# Side-chain recognition between a minibinder and an AAA+ ATPase domain-containing protein

The target was an AAA+ ATPase domain-containing protein from *Corynebacterium*.

Target sequence: MRDFYVDAYAAVDGGHGPEWVSSVPGFVALRRQGLDLRAPVTVLTGDNGVGKSTLAEGIAFEYGFPERGGIWGVQRSAGPINPLRGWASLRLGNAAKDGYFLRAETHYNVGSTAMSHGESVMDVVQRSFDGRGLYILDEPESGLSLVRQMTLMAEIHRAAEAGAQFIVVTHSPIVAAIPGARIVEITEDGFFLEMRDVTQTLAFQSLAEVMRRV

Starting binder sequence: MTLVEQLQELIKKYLDDDTAEDLIRRVNDAVSKIDPADPFYNLFLKMLIQIIKGLAKKIEEDKESEEKVEIYKNQIIEGVESFIEIMEIRLQ

All structures and binding changes described here were computed from models of the interface rather than measured.

## Trial 1: A30V

A30V probably made no difference to binding, according to the prediction. Binder position 30 lay in helix 2, where neither alanine nor the larger valine kept a steady contact with the target. The starting design was retained.

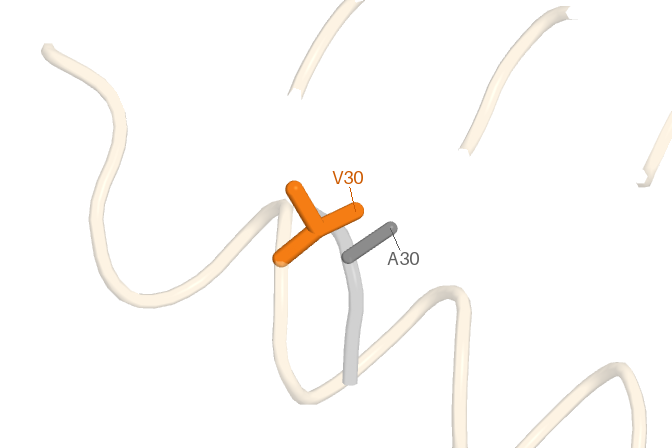
A30V, with the old side chain gray and the new one orange; target residues, blue in other close-ups, are too distant to appear. Only one of the repeated predictions is pictured each time, with dashes for its possible hydrogen bonds; a bond that most other predictions lack is treated as absent in the text.

## Trial 2: S82K

In a word, predicted binding with S82K was better. In binder helix 4, Ser82 had touched target Met150 and hydrogen-bonded to Thr151. Lysine lay against both, suggesting that its long, flexible stem suited this surface. Elsewhere, binder Lys46 gained a hydrogen bond to the backbone of target Met211, while binder Glu78 lost its salt bridge to target Arg148. S82K was carried forward.

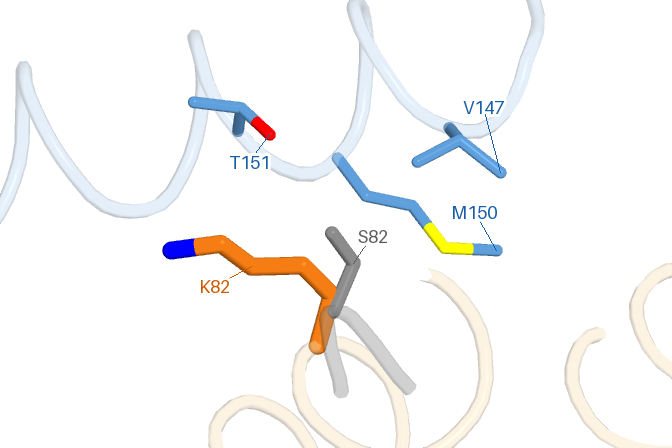
S82K beside target Val147, Met150 and Thr151.

## Trial 3: F40Y

With F40Y, predicted binding went down sharply. Phe40, in binder helix 3, had rested on target Ala177 and Val198. The variant could not be placed reliably, but a plausible cause was the cost of burying a hydroxyl group against nonpolar residues. Phe40 stayed.

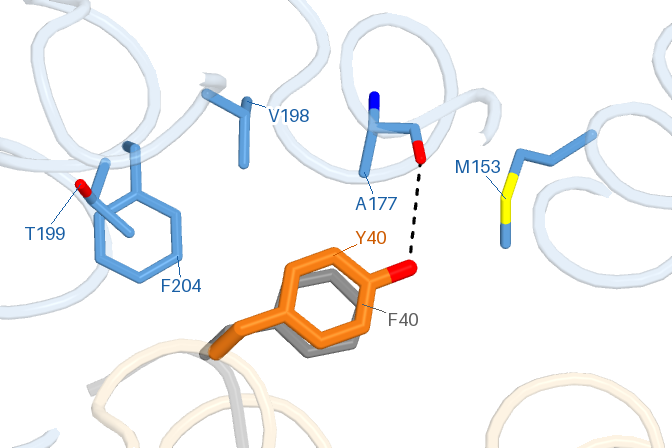
F40Y among target Met153, Ala177, Val198, Thr199 and Phe204.

## Trial 4: L43F

The L43F variant was predicted to associate far less readily than the best design so far. Leu43, in binder helix 3, had fitted against Phe204, Leu207 and Met211 on one face of a target helix. No dependable bound arrangement emerged with phenylalanine, whose rigid ring may have been too bulky. Leucine was kept.

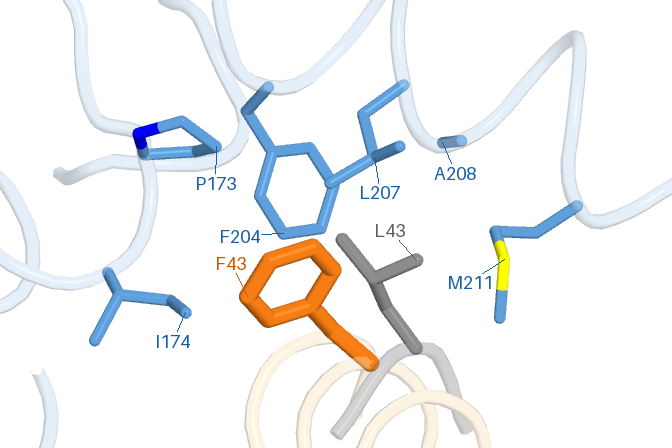
L43F with nearby target residues, including Ile174, Phe204, Leu207 and Met211.

## Trial 5: K46V

K46V was expected to impair binding severely. From binder helix 3, Lys46 had both leaned on target Met211 and hydrogen-bonded to its backbone. Valine's short side chain cannot donate that bond and is less favorable in a helix. Either could have mattered, although the variant's placement was uncertain. The mutation was dropped.

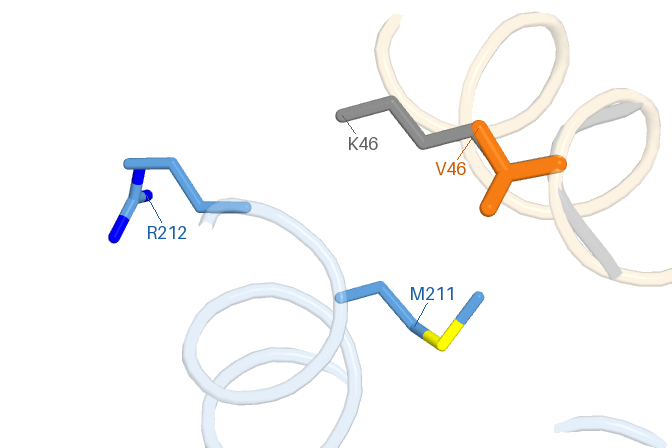
K46V, overlaid on the earlier design's pose, near target Met211 and Arg212.

## Trial 6: K82Y

The computed verdict on K82Y was much worse binding. Binder Lys82 had lain along target Met150 and Thr151, whereas tyrosine yielded no trustworthy complex. A site that accepted serine and favored lysine perhaps had no room for a broad ring. Lys82 remained.

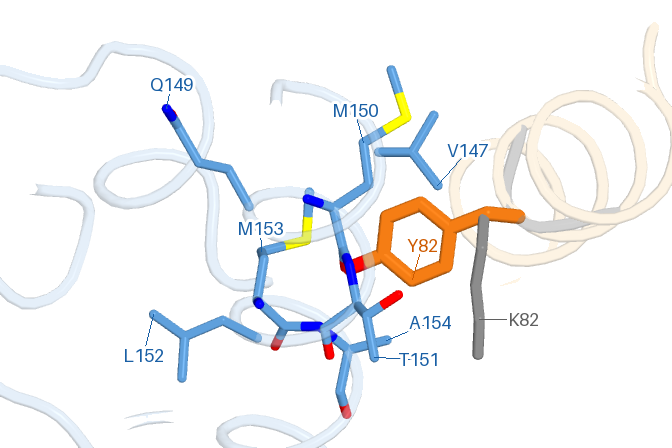
K82Y, superimposed on the earlier design's pose, near target residues including Val147, Met150, Thr151 and Ala154.

## Trial 7: L43I

With L43I, modelled binding stayed about level. Isoleucine at binder position 43 preserved the contacts with target Phe204, Leu207 and Met211 and added Ala208. Together with L43F, this suggested a site suited to aliphatic side chains of leucine's size and tolerant of different branching. Leu43 was retained.

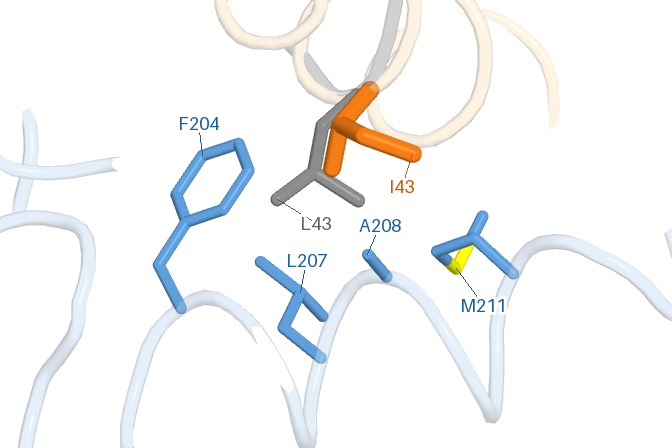
L43I against target Phe204, Leu207, Ala208 and Met211.

## Trial 8: R90K

The R90K variant was computed to associate less readily than the best design so far. Arg90, in binder helix 4, had formed a salt bridge with target Asp197; lysine's contacts could not be assigned with confidence. Positive charge alone was apparently insufficient, and the hydrogen-bonding geometry of a flat end group may have mattered. Arginine stayed.

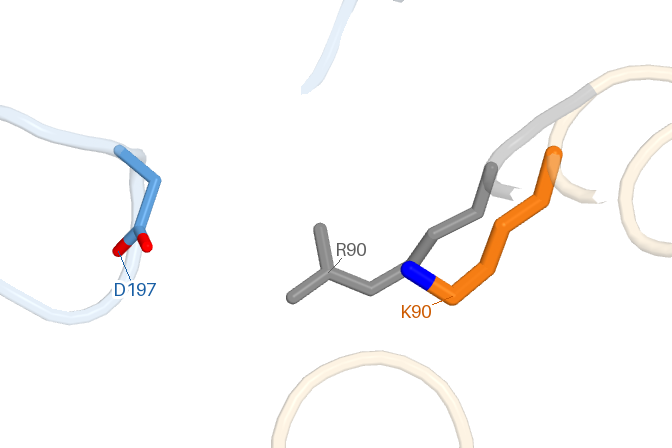
R90K near target Asp197.

## Trial 9: I51H

I51H was predicted to improve binding greatly. In binder helix 3, histidine touched target Leu146 and Val147, just as isoleucine had. Nearby, binder Met47 gained contacts with target Leu146 and Leu207, while binder Phe40 parted from target Val198 and binder Arg90 lost its salt bridge. The helix may have settled differently, but the contacts did not clearly explain so large a gain. I51H joined S82K.

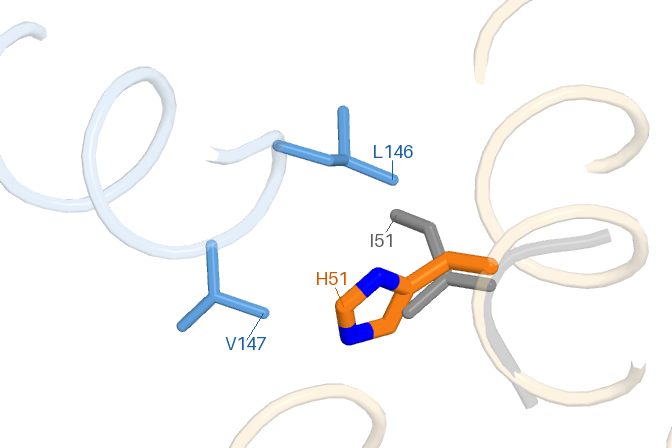
I51H beside target Leu146 and Val147.

## Trial 10: F83Y

For F83Y, the prediction came down to one word: worse. Either ring at this position in binder helix 4 only grazed target Met150, so the effect was probably indirect. Binder Pro39 and Phe44 lost their respective contacts with target Phe204 and Met150, although binder Phe40 regained target Val198. Phe83 was kept.

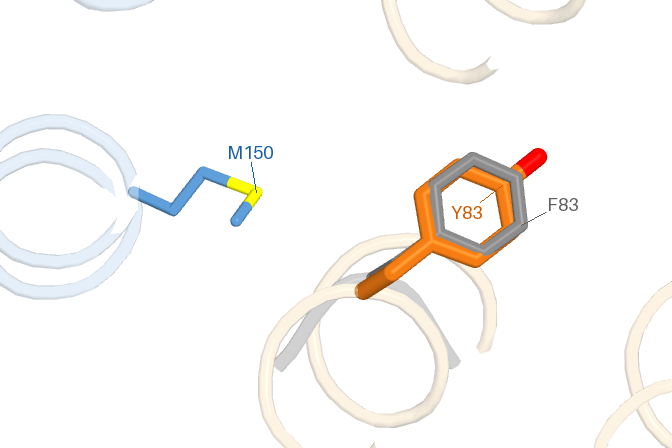
F83Y near target Met150.

## Trial 11: P39L

After P39L, predicted binding held roughly steady. Pro39, in binder helix 3, had touched target Phe204. Leucine kept that contact and reached target Thr199, and binder Phe40 also met Phe204. The added contacts brought no evident benefit, and proline remained.

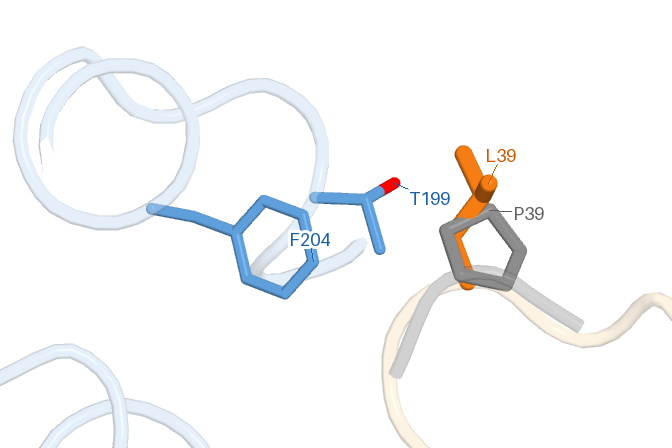
P39L beside target Thr199 and Phe204.

## Trial 12: F44L

The F44L variant was expected to associate more readily than the best design so far. In binder helix 3, leucine kept phenylalanine's contacts with target Met150 and Ile174 but gave up Met153. Meanwhile, binder Pro39 reached target Thr199, and binder Phe40 gained target Ile174 and Phe204. The smaller side chain plausibly let its neighbors sit closer. F44L was carried forward.

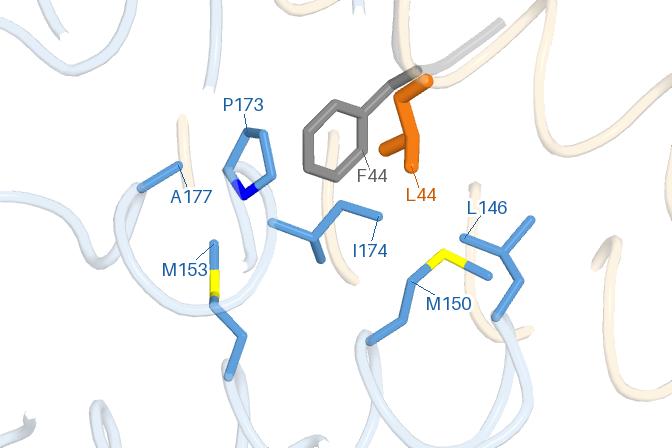
F44L among target residues including Met150, Met153 and Ile174.

## Trial 13: R90Q

R90Q made little difference to computed binding. By this stage, binder Arg90 rested on target Met153 and hydrogen-bonded to the backbone of Ala177. Glutamine's flat amide kept the bond without the packing, suggesting that charge was dispensable here. Binder Phe40 lost target Ile174, and the mutation was not adopted.

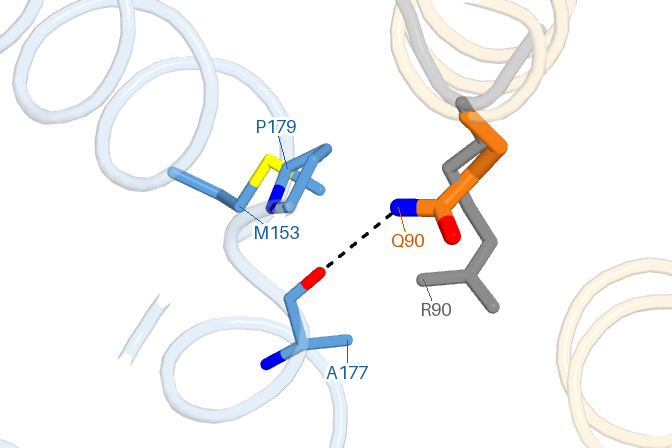
R90Q near target Met153, Ala177 and Pro179.

## Trial 14: Q50F

The predicted effect of Q50F was, in short, neutral. Glutamine and phenylalanine both lay against target Met211 and Val214 from binder helix 3, while binder Phe40 again lost target Ile174. A more hydrophobic side chain offered no apparent advantage despite its nonpolar partners, so Gln50 stayed.

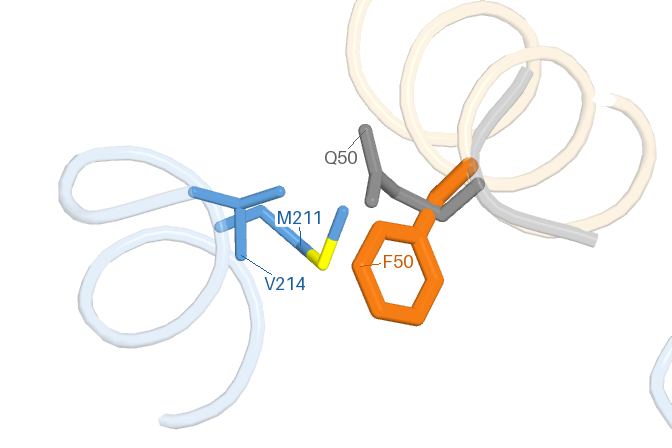
Q50F beside target Met211 and Val214.

## Trial 15: L44V

With L44V, modelled binding scarcely moved. Binder Leu44 had nestled against target Met150 and Ile174, which the shorter valine only brushed. Binder Arg90 recovered its salt bridge to target Asp197, possibly offsetting the looser fit. Leucine was retained.

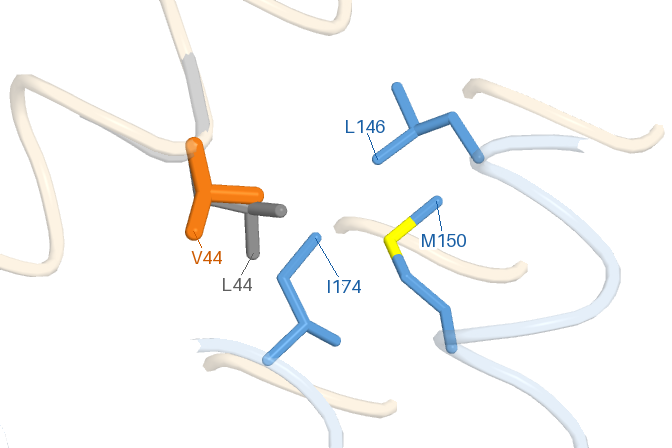
L44V near target Leu146, Met150 and Ile174.

## Trial 16: I89H

The I89H variant was predicted to associate less readily than the best design so far. Ile89, in binder helix 4, had contacted target Ala154, His157 and Pro179. Histidine lost Ala154, and binder Phe40, Leu44 and Met47 all separated from target Ile174, although binder Arg90 regained its salt bridge. The polar ring may have shifted the binder enough to loosen helix 3. Ile89 was kept.

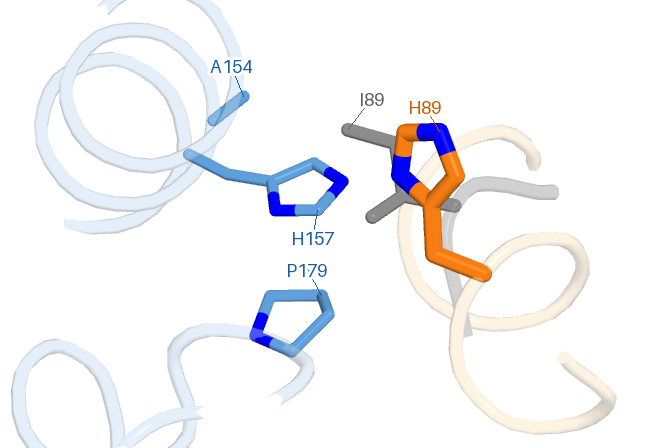
I89H beside target Ala154, His157 and Pro179.

## The resulting design

The best design overall carried F44L/I51H/S82K and was predicted to bind far better than the start, with a confidently modelled interface.

Final binder sequence: MTLVEQLQELIKKYLDDDTAEDLIRRVNDAVSKIDPADPFYNLLLKMLIQHIKGLAKKIEEDKESEEKVEIYKNQIIEGVEKFIEIMEIRLQ

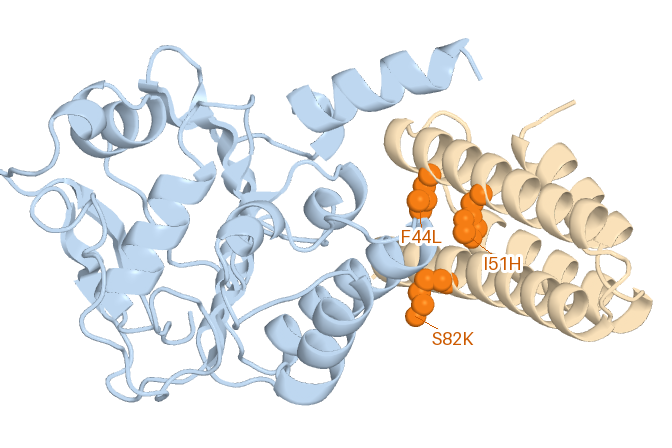
The final complex, with the target pale blue, the binder pale orange and the F44L/I51H/S82K side chains as orange spheres.

## What the target wants from a binder

The predictions favored a largely nonpolar interface carried by binder helices 3 and 4. In helix 3, Phe40, leucine or isoleucine at 43, leucine or valine at 44, and Met47 covered the target surface around Met150, Ile174, Phe204 and Met211. Lysine was preferred at binder position 46, beside target Met211, and histidine at 51, beside target Val147.

In binder helix 4, the predictions favored lysine at 82, isoleucine at 89, and arginine or glutamine at 90, hydrogen-bonded to the backbone of target Ala177. Binder positions 30, 39 and 50 tolerated the replacements tried.

The binder changes to avoid, as modelled, were added hydroxyls at 40 and 83, aromatic rings at 43, 44 and 82, valine at 46, histidine at 89 and lysine at 90. The fit of the whole nonpolar face appeared to matter more than any single salt bridge.